The target is small ribosomal subunit protein bS20 from Cyanothece sp.

Target sequence: MANIKSAIKRVEITERNRLHNKSYKSAVKTLTKKYFDAVAAYSASPSNDALQAAQTSLSAAFSKIDKAVKRGVIHRNNGARKKARLARALNRHLANAAS

Starting minibinder: QSEIEEIVKAIEIFIEILNDLRRELENAKKRLAKSKDEFEQFILEVMIEILEDQAYNVEQKIEELKKELEKLLKKHQ

This is the structural model for those sequences.
């Protein structure tokens, strides 16, 4: 037998989801900052270890974006665009290090 | 009735939530337009996408509740 949720309960659920989305945004921000810091470190002092650190941080950021897409926090098309943008930031510094 | 009062109250709360979301969204868009930092631009775009989706969902909930209210008012005529 289906139960109709009260209008006030629907507000409570909406606020809970809003707080949850905030948590996802904060986690993406943290992982993305680590990535950009690692890219800057690689650009300033190129090495295989620094490149690996940047790539590891990129993978961690990708994983969090994928989880946000899976949970419906971010639309699938936007998730793919965000991942492509992160990858391009590293690729620019790979080209610079080659010169 | 109690159900009518509950729906009206919920609509009022959702409108307040929507106004807060729209304010946060406007502020994020203003910051993005001025930003020259790639990290900041990325995070602001993520925030805008999340806020736009949340605002749309709240708008839909308000419309759903308005329809439910209209139905209840017709039932009590």

All structures and binding effects here are computed rather than measured, and could be mistaken.

## Variant 1: L21T

Does L21T affect how the binder holds the target?

Prediction: It seems to, and binding improves. The binder's L21, on helix 1, rests against target R18, whereas the smaller, more polar threonine has no lasting contact. That leucine appears dispensable, though the contacts don't explain the gain. This variant becomes the current lead.

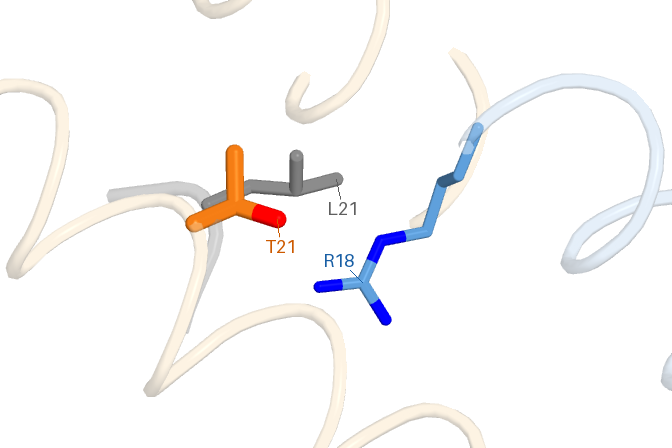
L21T near target R18, with the old side chain in gray, the new one in orange and target residues in blue. Dashes in these pictures mark polar contacts in a single prediction; a bond that most other predictions lack is treated as absent in the text.

## Variant 2: V46F+E49D

Does V46F+E49D retain, exceed or fall short of the current lead's binding?

Prediction: It exceeds it. On helix 2, valine reaches only target K82, while phenylalanine also meets K25, V28 and I74. Aspartate keeps glutamate's contact with target N78 and its salt bridge to K82. The ring plausibly fills a hydrophobic patch that valine cannot span, but neither substitution is tested alone. Both are carried forward.

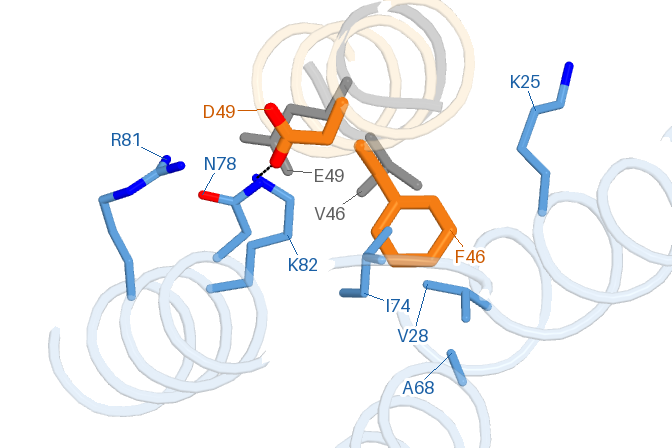
V46F+E49D among target K25, V28, I74, N78 and K82.

## Variant 3: E6Q+F42V

Does E6Q+F42V make this a better binder?

Prediction: No, a worse one. On helix 1, glutamine keeps glutamate's contact with target I8 and adds I4. On helix 2, valine retains target R85 and L86 and picks up F36, but gives up phenylalanine's reach to T32 and K82. Losing the ring may cost more than new contacts elsewhere repay, although E6Q could contribute. The lead stands.

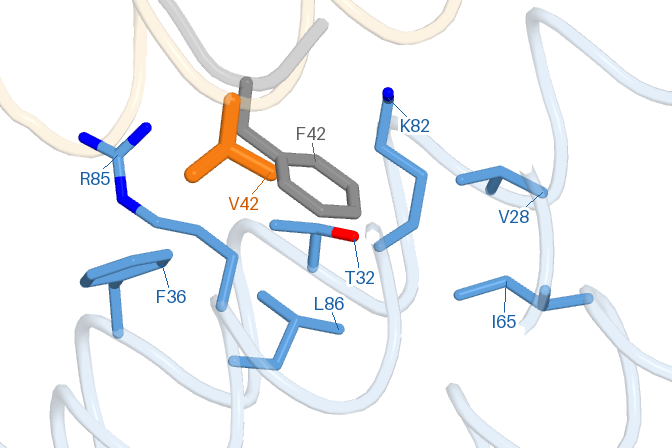
F42V beside target T32, F36, K82, R85 and L86.

## Variant 4: E68L

Where does E68L belong: stronger binder, weaker binder or no change?

Prediction: Weaker binder. The binder's E68, on helix 2, forms a salt bridge with target R10. Leucine cannot pair with that charge and finds no stable partner, so the lost bridge is the likely cost. Glutamate stays.

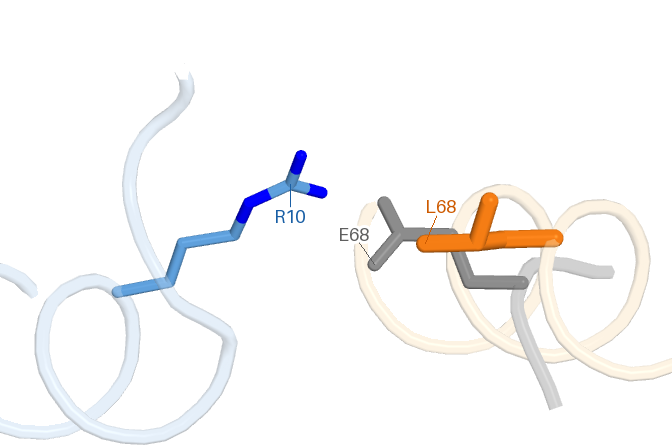
E68L next to target R10.

## Variant 5: I17N+D49G+E68R

Is binding affected by I17N+D49G+E68R?

Prediction: It seems so, and it weakens sharply. The binder's I17 lies against target E15 and R18, which asparagine only grazes. Glycine gives up D49's hold on target N78 and K82, and arginine replaces E68's bridge to target R10 with a like charge. Each could hurt, and the damage can't be apportioned. None is kept.

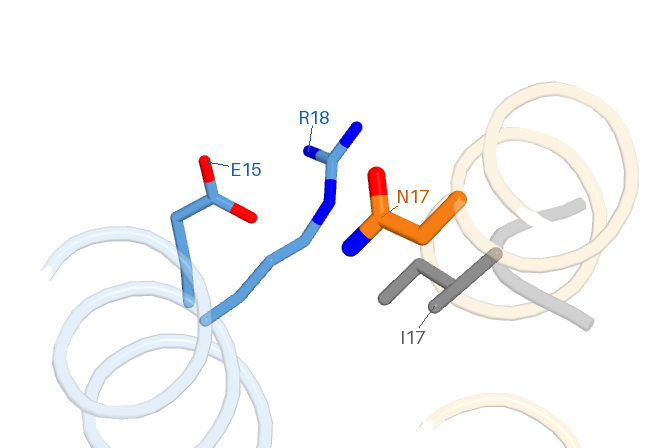
I17N alongside target E15 and R18.

## Variant 6: E6D+F46Y+K61G

Does E6D+F46Y+K61G match, beat or trail the current lead?

Prediction: It trails far behind. The shorter aspartate nearly loses target I8. Tyrosine keeps phenylalanine's partners, while position 61 trades a glancing contact with target T14 for one with R10. The binder's A10 and I17 also lose their contacts. Glycine may loosen helix 2, or tyrosine's hydroxyl may suit the hydrophobic patch poorly, but the variant doesn't separate these possibilities. The lead is unchanged.

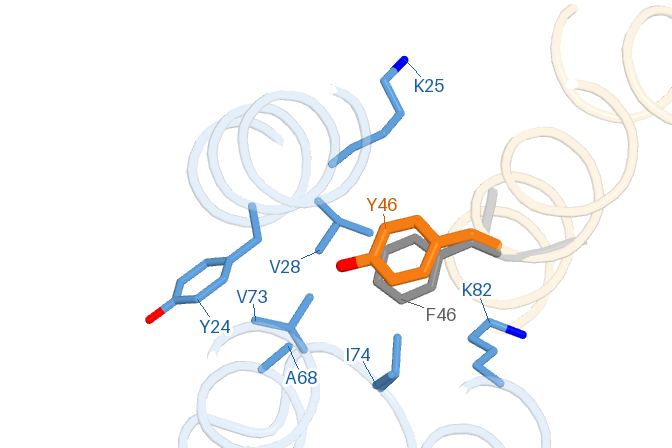
F46Y surrounded by target K25, V28, I74 and K82.

## Variant 7: L65W

Is the binder any better with L65W?

Prediction: No, it is worse. Leucine, on helix 2, touches target A7, and tryptophan extends to S6 and R10 as well. The binder's D53 gains a hydrogen bond to target H75, but its E68 loses the bridge to R10. The bulky ring may crowd out that charge pair. Leucine stays.

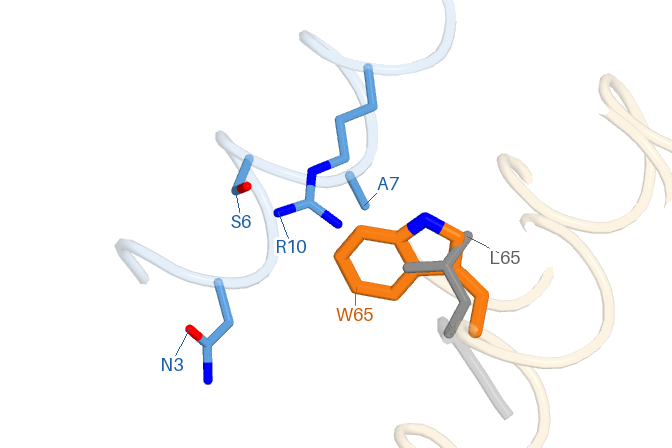
L65W against target S6, A7 and R10.

## Variant 8: A10H+F39Y+E45K

Does A10H+F39Y+E45K bind more strongly, more weakly or about the same?

Prediction: Much more weakly. Histidine, on helix 1, meets target V11 instead of A7. On helix 2, F39 spans target K29, T32, K33 and F36, but tyrosine keeps only F36. Lysine reverses E45's charge and breaks its bridge to target R85. The whole binder shifts, so any of these losses could be cause or consequence. The variant is dropped.

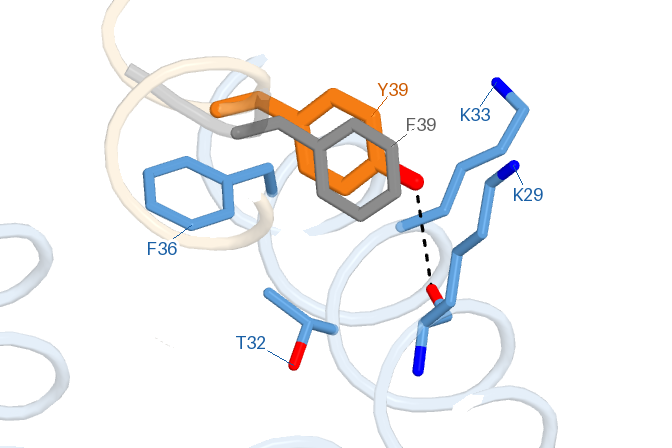
F39Y with target K29, T32, K33 and F36.

## Variant 9: I50F

Does I50F change how well the binder binds?

Prediction: It seems to, and binding weakens greatly. Isoleucine, on helix 2, nestles against target N21 and V73, and phenylalanine adds K25. Other contacts rearrange: the binder's F14 loses target R10, and its I43 moves from target V28 to T32. The ring may be too large to let the helices settle as before. Isoleucine remains.

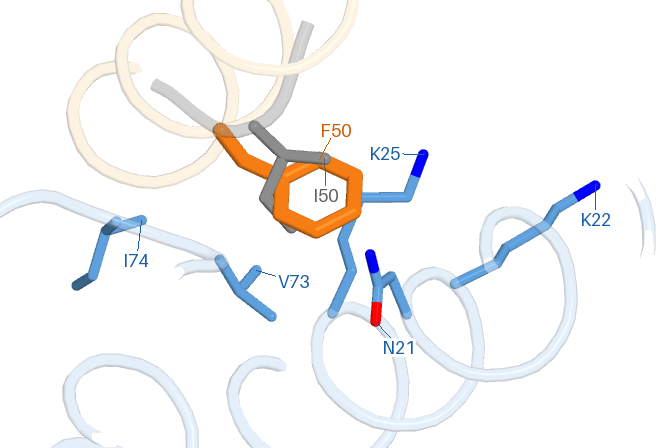
I50F near target N21, K25 and V73.

## Variant 10: F39T

Does F39T retain, exceed or fall short of the current lead's binding?

Prediction: It falls short. Threonine still touches target K33 and F36 but loses K29 and T32, and the binder's F46 slips off target K25. A small polar side chain probably cannot cover this stretch of helix. Together with the tyrosine variant, this suggests a preference for a plain hydrophobic ring. F39 stays.

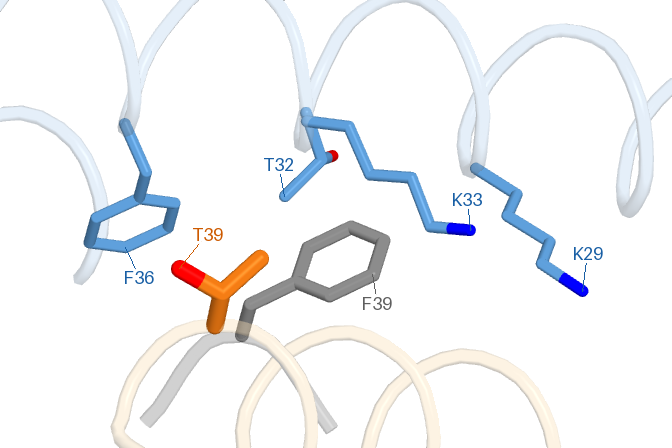
F39T facing target K29, T32, K33 and F36.

## Variant 11: F46E+D53S+L65R

Does F46E+D53S+L65R improve the binder?

Prediction: No, it makes it far worse. No reliable bound arrangement emerges, so the new contacts are unknown. In the lead, F46 covers the patch around target V28 and I74, D53 skims target G72, and L65 touches target A7. Replacing hydrophobic side chains with charged ones is a plausible cause, though no single substitution can be blamed. The lead holds.

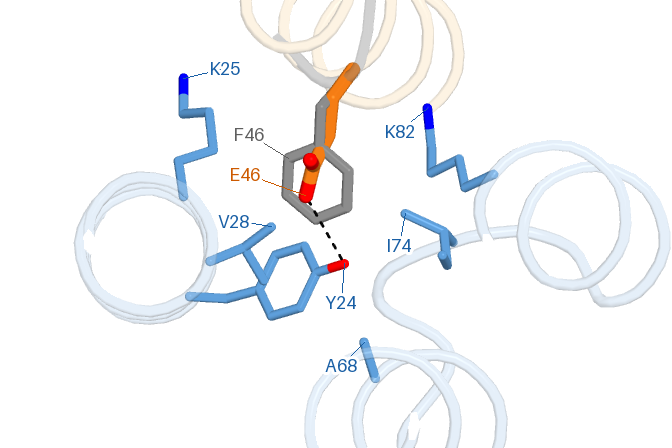
F46E with target K25, V28, I74 and K82.

## Variant 12: Q54E

Which bin fits Q54E: stronger binder, weaker binder or no change?

Prediction: Stronger binder. Glutamine, on helix 2, already leans on target R18. Glutamate keeps that contact, adds a salt bridge to the same arginine and forms a hydrogen bond with target N21. The likely benefit is a complementary charge with almost no change in shape. This variant becomes the current lead.

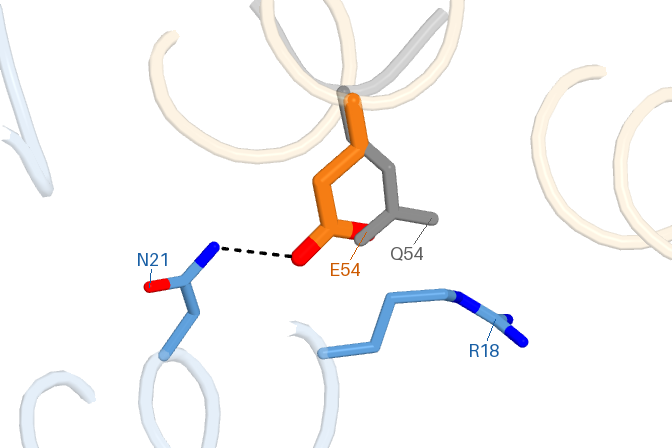
Q54E beside target R18 and N21.

## Variant 13: K9R+E38T+F46K

Does K9R+E38T+F46K have an effect on binding?

Prediction: It seems to, and binding weakens severely. The variant has no dependable placement on the target. In the lead, K9 touches target I8, and E38 meets target F36 and bridges to R92. Threonine removes that negative charge, while F46K puts a positive one between target K25 and K82. Both look unfavorable, but their effects can't be separated. Nothing is carried forward.

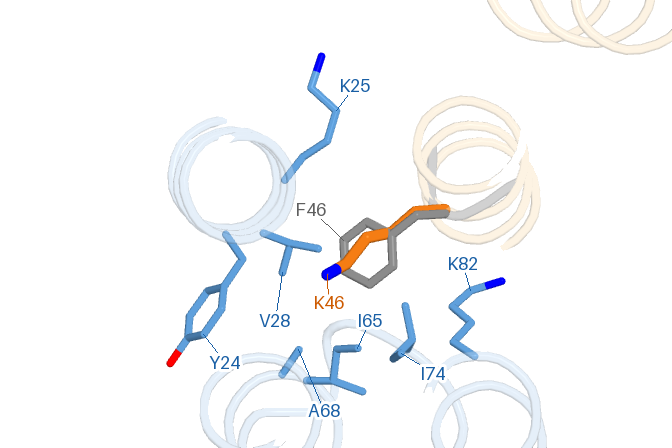
F46K laid onto the earlier design's pose, among target K25, V28, I74 and K82.

## Variant 14: S2P+I13L+E45Q

Does S2P+I13L+E45Q match, beat or trail the current lead?

Prediction: It beats it. Neither serine nor proline at position 2 engages the target, and leucine keeps isoleucine's contact with target V11. Glutamine gives up E45's bridge to target R85 and only brushes K82, while the binder's E24 gains a bridge to target K22. These contacts don't clearly explain the gain, but they suggest E45's bridge is expendable. All three substitutions join the lead.

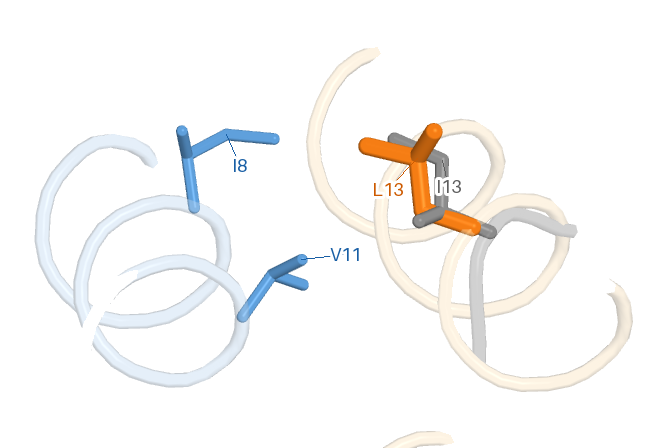
I13L next to target I8 and V11.

## Variant 15: K9R+E24Q+K61E

Does K9R+E24Q+K61E make a better binder?

Prediction: No, it is about the same. Arginine touches target I8 just as lysine does. Glutamine loses E24's bridge to target K22, while position 61 goes from grazing target T14 to bridging with R10. The changes may offset one another, or each may matter little. The lead is retained.

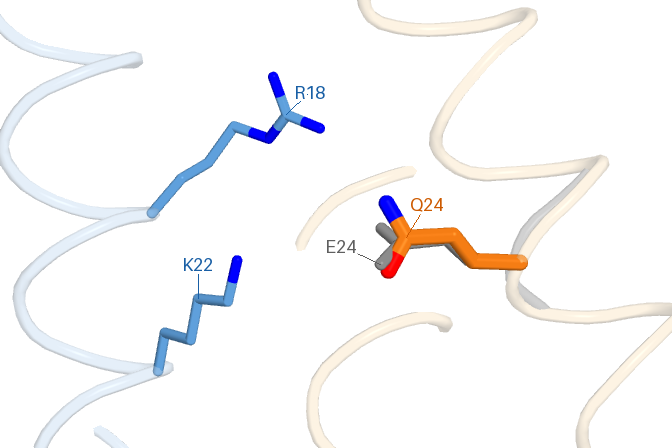
E24Q near target R18 and K22.

## Variant 16: N27A

Is N27A a stronger binder, a weaker binder or no change?

Prediction: No real change. Neither asparagine nor alanine at this helix 1 position makes lasting contact with the target. The binder's E24 loses its bridge to target K22, apparently at little cost. The lead keeps N27.

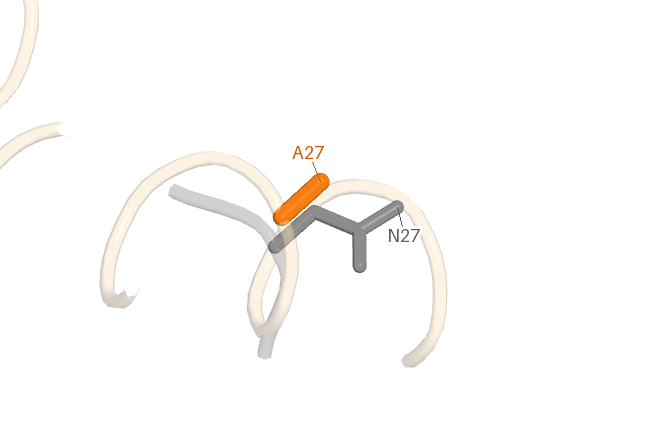
N27A, with no target residue close enough to be drawn.

## Variant 17: E24Q

Does E24Q alone affect binding?

Prediction: It doesn't appear to. Glutamine forfeits the bridge to target K22 and makes only slight contact with R18. This isolates the substitution and suggests that the bridge contributes little, perhaps because exposed charges are nearly as well satisfied by water. The lead keeps E24.

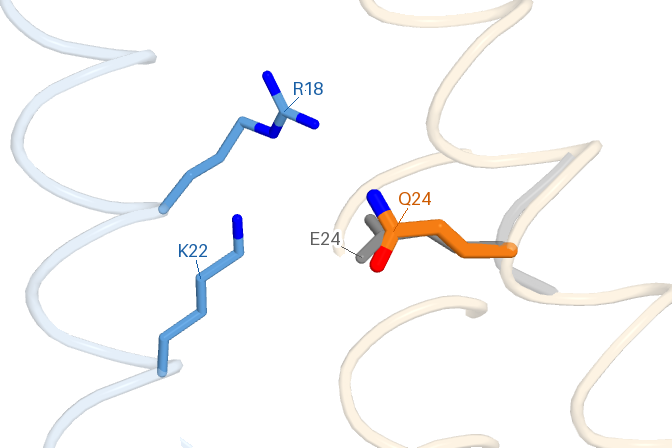
E24Q on its own, beside target R18 and K22.

## Variant 18: A10I

Does A10I retain, exceed or fall short of the current lead's binding?

Prediction: It falls far short. Isoleucine touches target A7 as alanine does, but the binder's E68 loses its bridge to target R10. The branched side chain may wedge apart helices that need to sit close, which would also fit the poor result of the histidine variant. Alanine stays.

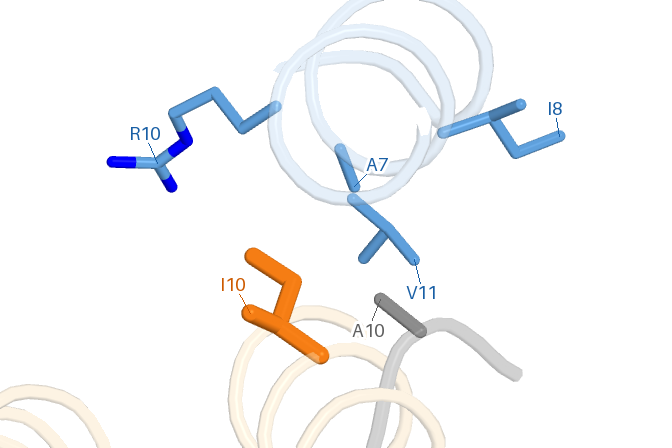
A10I among target A7, I8, R10 and V11.

## What the predictions favor

The best design is variant 14, which carries S2P+I13L+L21T+E45Q+V46F+E49D+Q54E. It is predicted to bind far better than the starting binder, with a confidently modelled interface.

Final sequence: QPEIEEIVKAIELFIEILNDTRRELENAKKRLAKSKDEFEQFILQFMIDILEDEAYNVEQKIEELKKELEKLLKKHQ

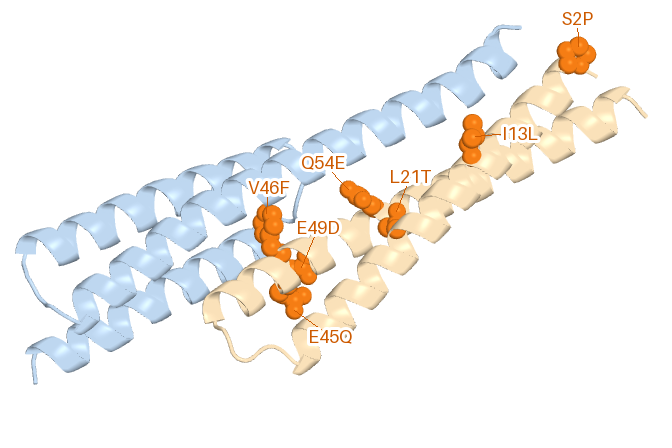
The final complex, with the target in pale blue, the binder in pale orange and side chains that differ from the start as orange spheres.

The predictions favor a hydrophobic face on the binder's helix 2. F39 covers the target from K29 to F36, F42 reaches target T32 and L86, and F46 sits against target V28 and I74. Every variant that replaces one of these rings does worse, although only F39 is tested alone. On helix 1, the binder's L13, F14 and I17 line the target from R10 to R18.

Around these surfaces, the predictions favor acidic side chains that meet the target's positive charges. The clearest cases are binder E54 with target R18 and binder E68 with target R10. Binder D49 with target K82 and binder E38 with target R92 have less direct support. Not every salt bridge counts, since those from binder E24 and E45 appear dispensable.

The main things to avoid are charge at binder position 46, loss of the acid at 68, and extra bulk where the fit seems snug. Alanine at 10, isoleucine at 50 and leucine at 65 each give better predicted binding than larger replacements, even when those touch more of the target.